# A helical minibinder against an LprI family protein

Target, a lysozyme inhibitor LprI family protein from unclassified Shinella: MNRLLISFSFLILLLGQPAIGQGASEEERNCIDRSGGVTSEMLKCVTLSYQTADASLNKVWLELSPKLDSFQKKAFREAQRDWISFRDTTCAAEAVLQPGSFASVALIDCKARLTSERLRWFESAQPG

Starting binder, 88 residues: MDEEVRAFLRSVLEELAEWYEILLEYAQRSGNERAARLLQQVKQLADIARRLLKDPESMTAAEYAAFLAQVQSMRRAVLFLDDDEDDE

Computed backbone of the complex, before any changes:
């Protein structure tokens, strides 16, 4: 009896562990902290975080692309196509490490995190 | 509605306005049906975003998720817009 209760308590506590949301943004971490470990609320948090990162990356591209010639634009589009594929497969691999419904949260959290990291690469690659 | 969500929806409207200008220019020089479809989608997404800002209860969670997926699909279409010209 005591071992079973301890196991359920540890599982519940692990649902809110910092491993999800730690690398994406402070706003995402705060949102997840407020979720109380409820999966549907965590999914809302990581979805908003991913949407925001995705929008920021697209905006940086739209600011960069008019400064590039045709050859440079094509090079950046191909790099981005390969990166999107890499992100999606990498995050799918991370997600399969999580049990049940947390796989969906982990998938989107990973995409938010990697997209935020990619944004920094774009910002550094801008011509002066 | 959460202020974070409101700020996000306002930023989506800003994205849609910018995409509309880009797609309008693309439609004028290409004349293809894909450009016309993308312009129509931008108008529809803008109407949805404005409705959500006025009345957050106007959509179910499933409808909101579909809206978000369409916004992401549009970001991809804009990112790779010039792919169509590479095939010409």
């Amino acid at each position: 009896m005591n071992r079973l209760l301890i196991s359920f308590s540890f599982l519940i506590l692990l649902l809110g562990q910092p491993a999800i949301g730690q690398g994406a943004s402070e706003e995402e971490r705060n949102c997840i902290d407020r979720s109380g470990g409820v999966t549907s609320e965590m999914l809302k948090c990581v979805t908003l975080s991913y949407q925001t990162a995705d929008a920021s990356l697209n905006k940086v591209w739209l600011e960069l692309s008019p400064k590039l010639d045709s050859f440079q634009k094509k090079a950046f589009r191909e790099a981005q196509r390969d990166w999107i594929s890499f992100r999606d497969t990498t995050c799918a691999a991370e997600a399969v490490l999580q049990p049940g419904s947390f796989a969906s949260v982990a998938l989107i959290d990973c995409k938010a995190r990697l997209t935020s990291e990619r944004l920094r690469w774009f910002e550094s690659a801008q011509p002066g | 509605m959460d202020e974070e969500v409101r700020a996000f929806l306002r930023s989506v409207l800003e994205e849609l306005a910018e995409w509309y200008e880009i797609l309008l220019e693309y439609a004028q020089r290409s004349g293809n049906e894909r450009a016309a479809r993308l312009l129509q989608q931008v108008k529809q997404l803008a109407d949805i975003a404005r409705r959500l800002l006025k009345d957050p209860e106007s959509m179910t969670a499933a409808e909101y998720a579909a809206f978000l997926a369409q916004v992401q699909s549009m970001r991809r279409a804009v990112l790779f817009l010039d792919d169509d010209e590479d095939d010409e």

The site is a helical surface of the target. The binder's helix 3 runs from target Y50 and Q51, past D54 and N58, to W61 and a basic patch around R77 and R81. Helix 1 lies alongside, meeting target L48, A55, N58 and L62.

Nothing here is measured in a lab: both the structures and the effects of substitutions are computed predictions. Each round modifies the best design so far, called the reference, and is compared with it.

## Helix 3 along the target surface

Round 1 makes L68I in helix 3, which is predicted to weaken binding, so leucine stays. Binder L68 rests against target Q51 and hydrogen-bonds to it through the backbone. Isoleucine keeps the packing but loses the bond, perhaps because its beta branch shifts the local fit. A new salt bridge from binder E18 to target K59 does not make up the difference.

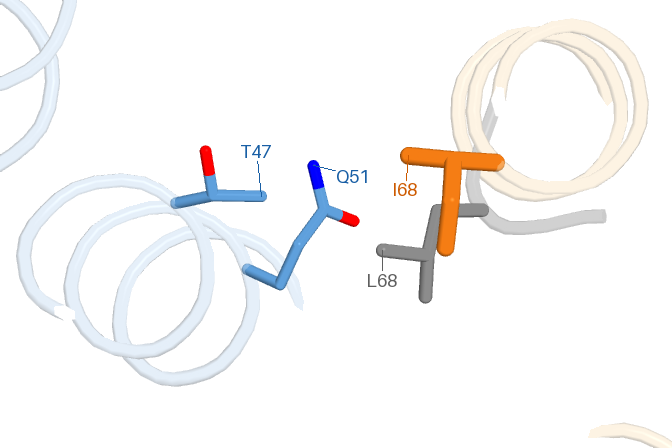
L68I beside target T47 and Q51, with the old side chain gray, the new one orange and target residues blue. Throughout, dashed lines are the polar contacts of just the one model drawn; a bond that most other predictions lack is treated as absent in the text.

Round 2 tries E63A/V78M/F80E, all in helix 3, and scores far below the reference. The variant has no reliable pose and is dropped. In the reference, binder E63 has no steady partner, V78 touches target L62, and F80 lies across target R77, R81 and I84. Glutamate might seem to suit those arginines, but it cannot cover their aliphatic stems as a ring does. That is one plausible cause among three simultaneous changes.

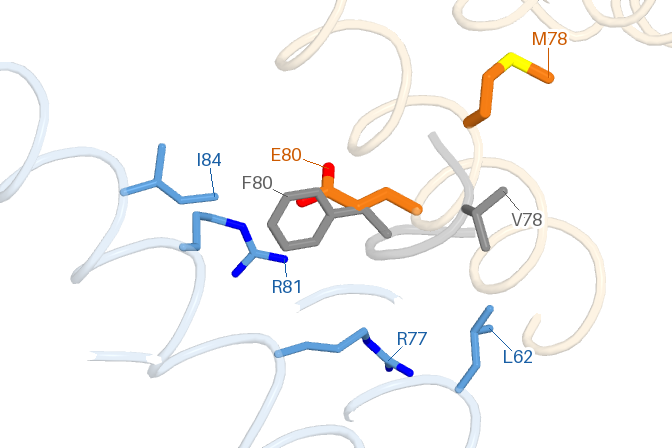
F80E and V78M with target L62, R77, R81 and I84.

R75K, in round 3, is predicted to be severely damaging and is not kept. From the middle of helix 3, binder R75 forms a salt bridge with target D54, hydrogen-bonds to Q51, packs along D54, A55 and N58, and bonds to N58 through its backbone. With lysine, the binder cannot be placed with confidence. Charge alone seems insufficient, probably because lysine lacks arginine's flat group of several hydrogen-bond donors.

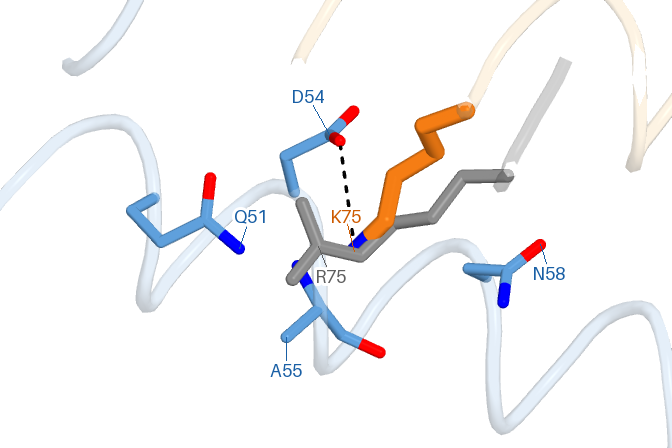
R75K among target Q51, D54, A55 and N58.

Round 4 introduces Q72E, one turn earlier, which is predicted to stabilize the complex and becomes the reference. The glutamine packs against and hydrogen-bonds to target Y50 and Q51. Glutamate keeps only the Y50 contacts and sits near the like charge of target D54, while binder D86 picks up target K74. These contacts do not readily explain the gain, though attraction to nearby target R87 and K111 may contribute.

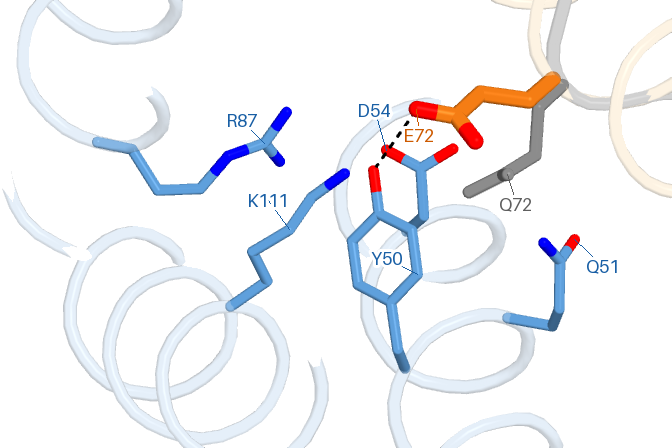
Q72E with target Y50, Q51, D54, R87 and K111.

## The central arginines and the acidic tail

In round 5, R75E/D83V/D86E is predicted to destabilize the complex greatly, and the reference stands. No dependable pose emerges. Glutamate at binder position 75 would face target D54 with the same charge, and valine cannot keep the salt bridges from binder D83 to target R77 and R81. D86E at least preserves the charge that pairs with target R77. The reversal at 75 is a likely culprit, but it is not isolated.

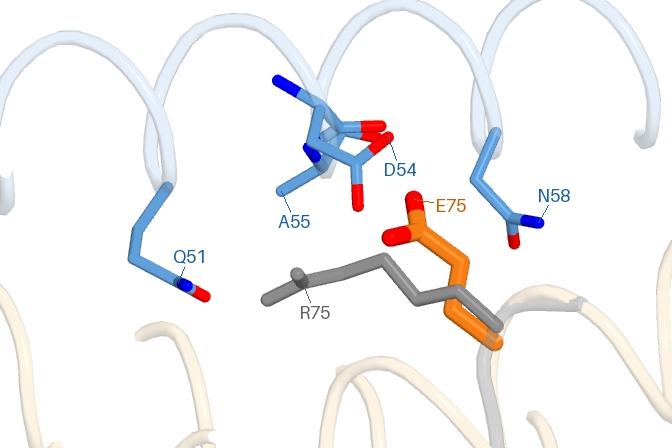
R75E, laid onto the earlier design's pose, with target Q51, D54, A55 and N58.

Round 6 combines W19Q/R76V/D86Y, which scores far below the reference and is set aside. Beforehand, W19 in binder helix 1 only grazes target N58 and L62, binder R76 pairs with target D54, and binder D86 touches target K74 and pairs with R77. Removing two salt bridges could explain the result, but the variant's placement is too uncertain to tell.

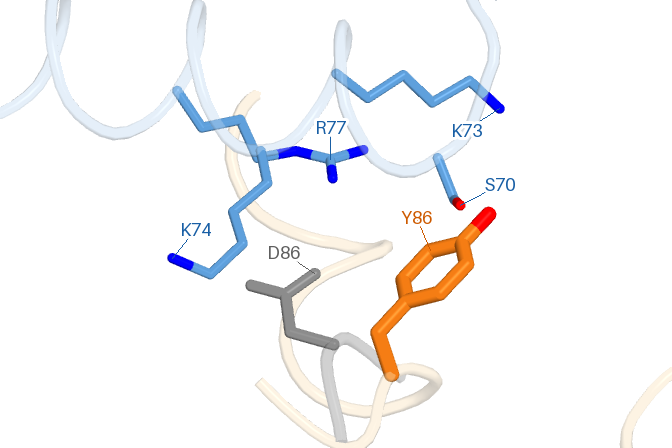
D86Y near target S70, K73, K74 and R77.

Round 7 makes R75K again, now alongside E72, and the variant is predicted to bind far more weakly. The arginine's contacts with target Q51, D54, A55 and N58 again give way to an uncertain pose. The neighbouring glutamate evidently does not make lysine a substitute, and R75 stays.

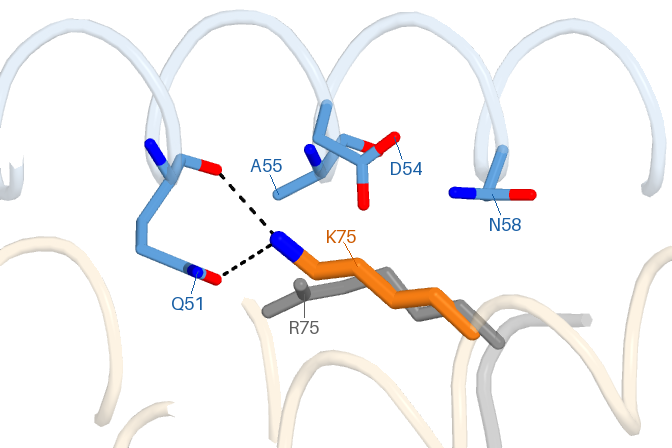
R75K with target Q51, D54, A55 and N58.

## Around target W61 and R81

Round 8 brings L79F to helix 3, a substitution predicted to strengthen binding and carried forward. Leucine touches target W61 and Q80. Phenylalanine keeps both, reaches target R77 and F122, and adds backbone hydrogen bonds to W61 and R77. The larger ring appears to fill a partly aromatic pocket more completely. Binder F80 also gains target Q80, while the tail loses the bridge from D83 to target R77 and the contact from D86 to target K74.

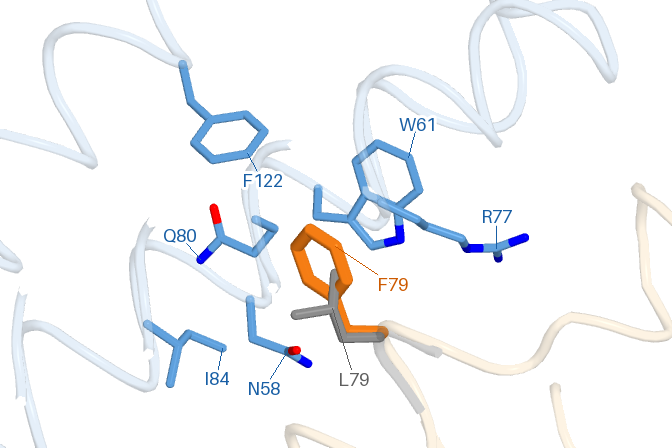
L79F amid target N58, W61, R77, Q80, I84 and F122.

E85T, near the end of helix 3, is predicted to be tolerated in round 9, leaving the reference unchanged. The glutamate has no lasting contact, and threonine only brushes target R81, while binder D83 settles against target R77. Position 85 seems too peripheral to matter much.

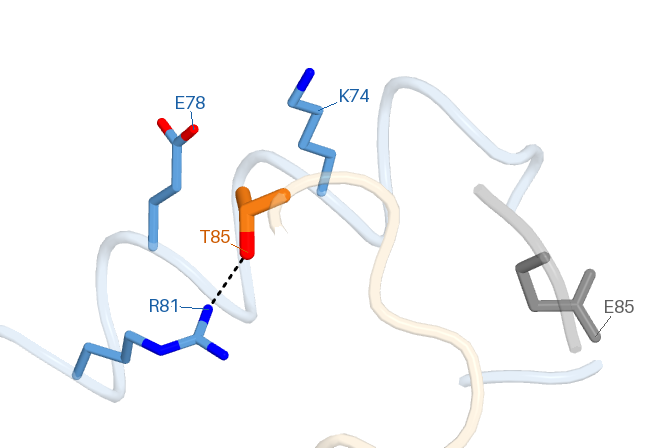
E85T, with the old binder laid onto the new pose, near target K74, E78 and R81.

Round 10 tests F8Q/F79N/F80L, which is predicted to be highly damaging and is discarded. Three binder rings go at once: F8 from target L48 and Q51, F79 from the W61 pocket, and F80 from target R77, Q80, R81 and I84. No trustworthy pose remains. Lost hydrophobic packing is the natural inference, though each ring's share is unknown.

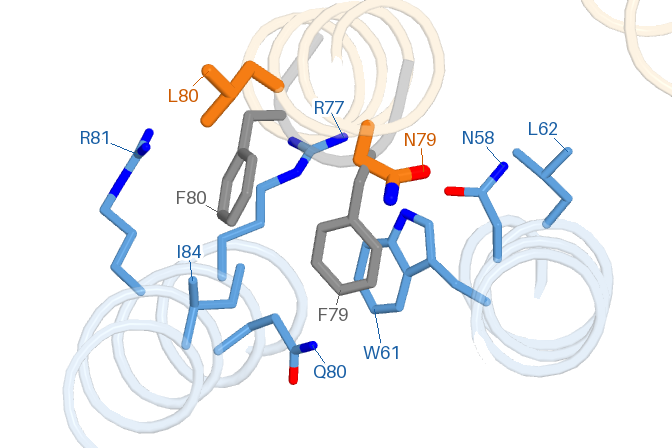
F79N and F80L, laid onto the earlier design's pose, with target residues including W61, R77, Q80, R81 and I84.

## Helix 1 and the polar centre

In round 11, S11R/W19Y/D83E scores above the reference and replaces it. In helix 1, R11 skims target T52, where serine had no steady partner. Y19 turns tryptophan's glancing contacts into a hydrogen bond to target N58 and packing against L62, a mixed surface that suits a ring bearing a hydroxyl.

In the tail, D83 has by now no steady contact, whereas the longer E83 lies against target R77 and pairs with R81. Binder D2 and V5 also engage target K44, and binder E72 pairs with target R87, though binder E15 leaves target A55. The gain belongs to the three substitutions together.

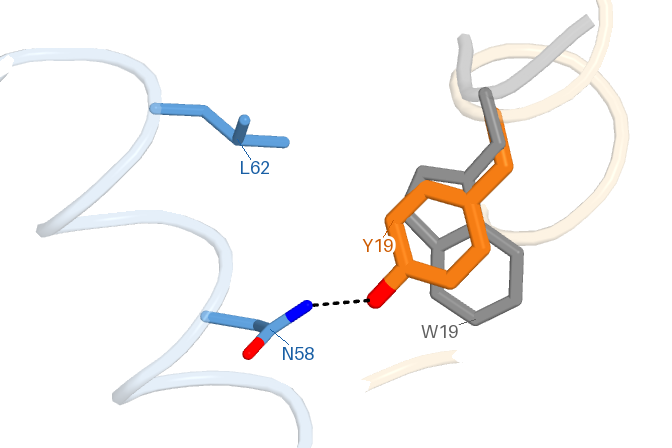
W19Y beside target N58 and L62.

Round 12 makes R75L, which is predicted to weaken binding sharply and is not adopted. Leucine still packs against target D54 and A55 and keeps the backbone bond to N58, but it loses the Q51 hydrogen bond and the D54 salt bridge. Binder R76 also loses its bridge to target D54, and binder Y19 moves its hydrogen bond from target N58 to the backbone of A55. Packing apparently cannot replace this polar network.

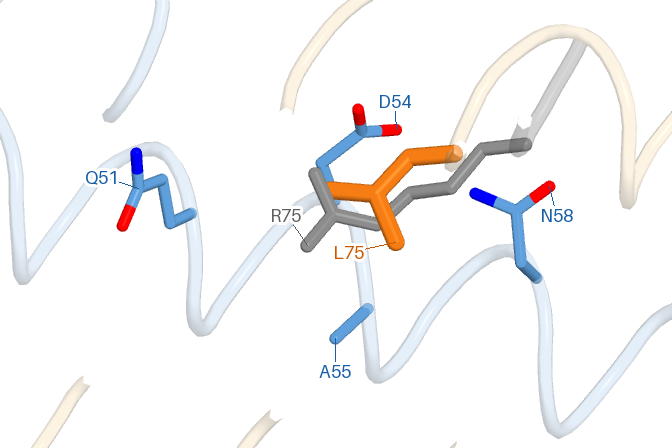
R75L against target Q51, D54, A55 and N58.

With V5F, early in helix 1, round 13 scores about level with the reference, which is retained. Valine touches target K44, while phenylalanine finds no steady partner. Binder D2 loses its bridge to K44 too, and binder D86 gains target S70. The K44 contacts therefore look dispensable.

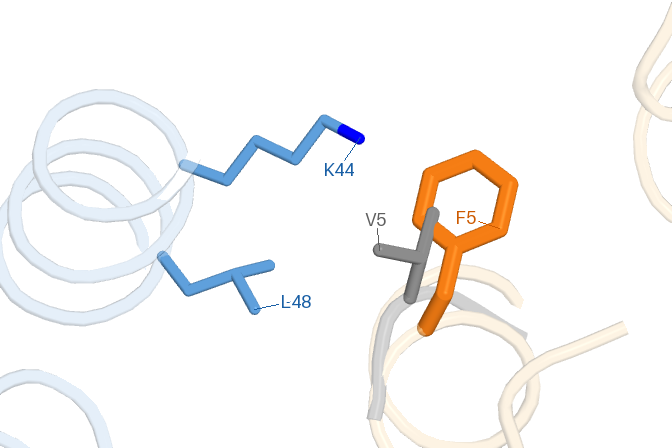
V5F near target K44 and L48.

## The aromatic pocket and the helix 1 edge

Round 14's F79Y is predicted to be tolerated without advantage, so phenylalanine stays. Tyrosine keeps the backbone bonds and the packing with target W61, R77 and Q80 but loses F122, while binder D86 gains target K73. The pocket seems to accept either ring.

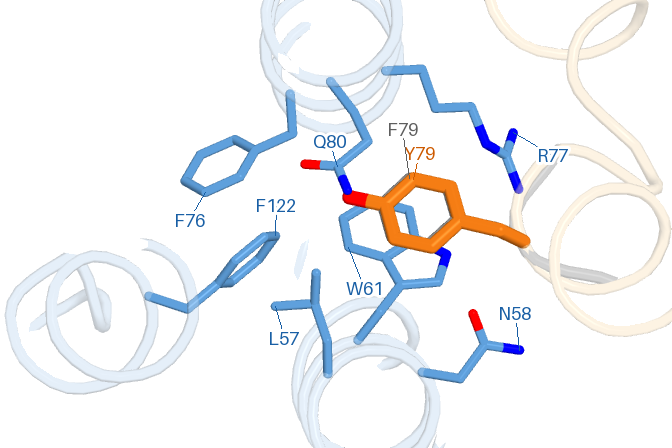
F79Y with target residues including W61, F76, R77, Q80 and F122.

Round 15 reverses a helix 1 charge with R11D, which is predicted to be neutral and is not carried forward. Only the arginine's faint contact with target T52 disappears. This suggests that R11 contributes little to the gain in round 11.

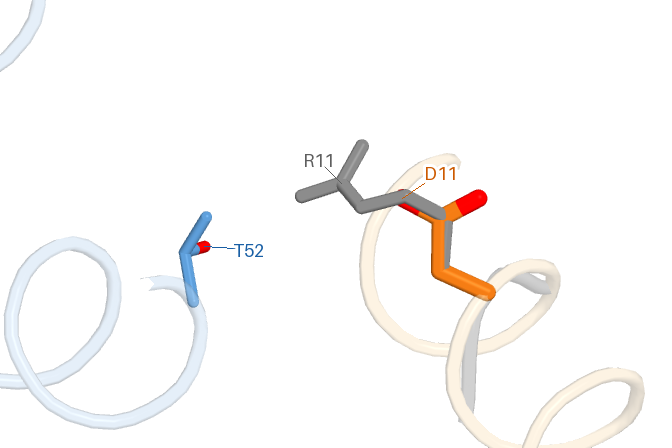
R11D beside target T52.

Y19Q/L52F/F79M, in round 16, is predicted to destabilize the complex, so the reference holds. Binder Q19 still touches target L62 but loses the hydrogen bond to N58. Binder position 52, in helix 2, has no steady target contact either way. M79 keeps its backbone bonds and packs with target W61 and Q80, but no longer with R77 or F122. Binder I22 also leaves target L62, and R75 loses its backbone bond to target N58. Replacing the two interface rings probably loosens the fit, though an indirect effect of L52F cannot be excluded.

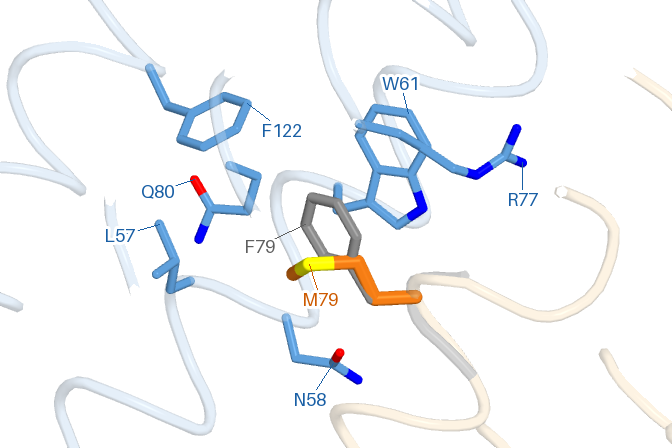
F79M with target L57, N58, W61, R77, Q80 and F122.

## The whole interface

The best design is the one from round 11, carrying S11R/W19Y/Q72E/L79F/D83E. It scores far above the start, and its interface is predicted with confidence.

Its sequence: MDEEVRAFLRRVLEELAEYYEILLEYAQRSGNERAARLLQQVKQLADIARRLLKDPESMTAAEYAAFLAQVESMRRAVFFLDEDEDDE

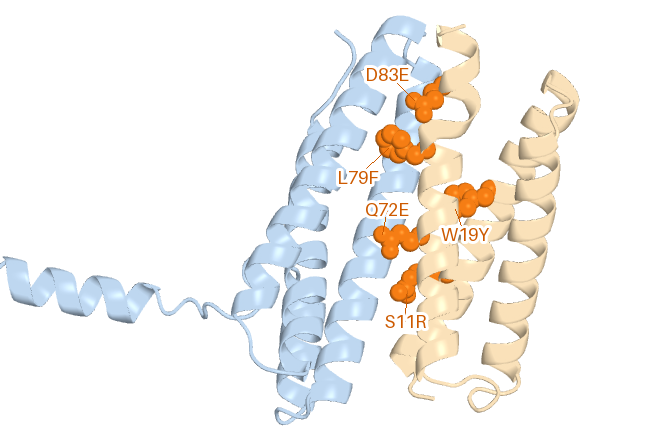
The whole final complex, target pale blue and binder pale orange, with side chains that differ from the start as orange spheres.

The predictions favor a binder anchored by helix 3. Their clearest preference is arginine at position 75, joining target Q51 and D54. Lysine and leucine are each strongly disfavored there, as is a combination containing glutamate. Position 79 does best with phenylalanine or tyrosine against target W61, R77 and Q80, and position 72 prefers glutamate to glutamine, bonding to target Y50 and, in the best design, pairing with R87 and K111. Leucine is favored over isoleucine at 68.

Combined substitutions give softer support for phenylalanine at binder positions 8 and 80, tyrosine at 19, arginine at 76, and an acidic tail facing target K74, R77 and R81. Binder positions 5, 11 and 85 tolerate the changes tried. The predictions argue against disturbing the salt bridges to target D54 or trading the interface's aromatic rings for small or polar side chains.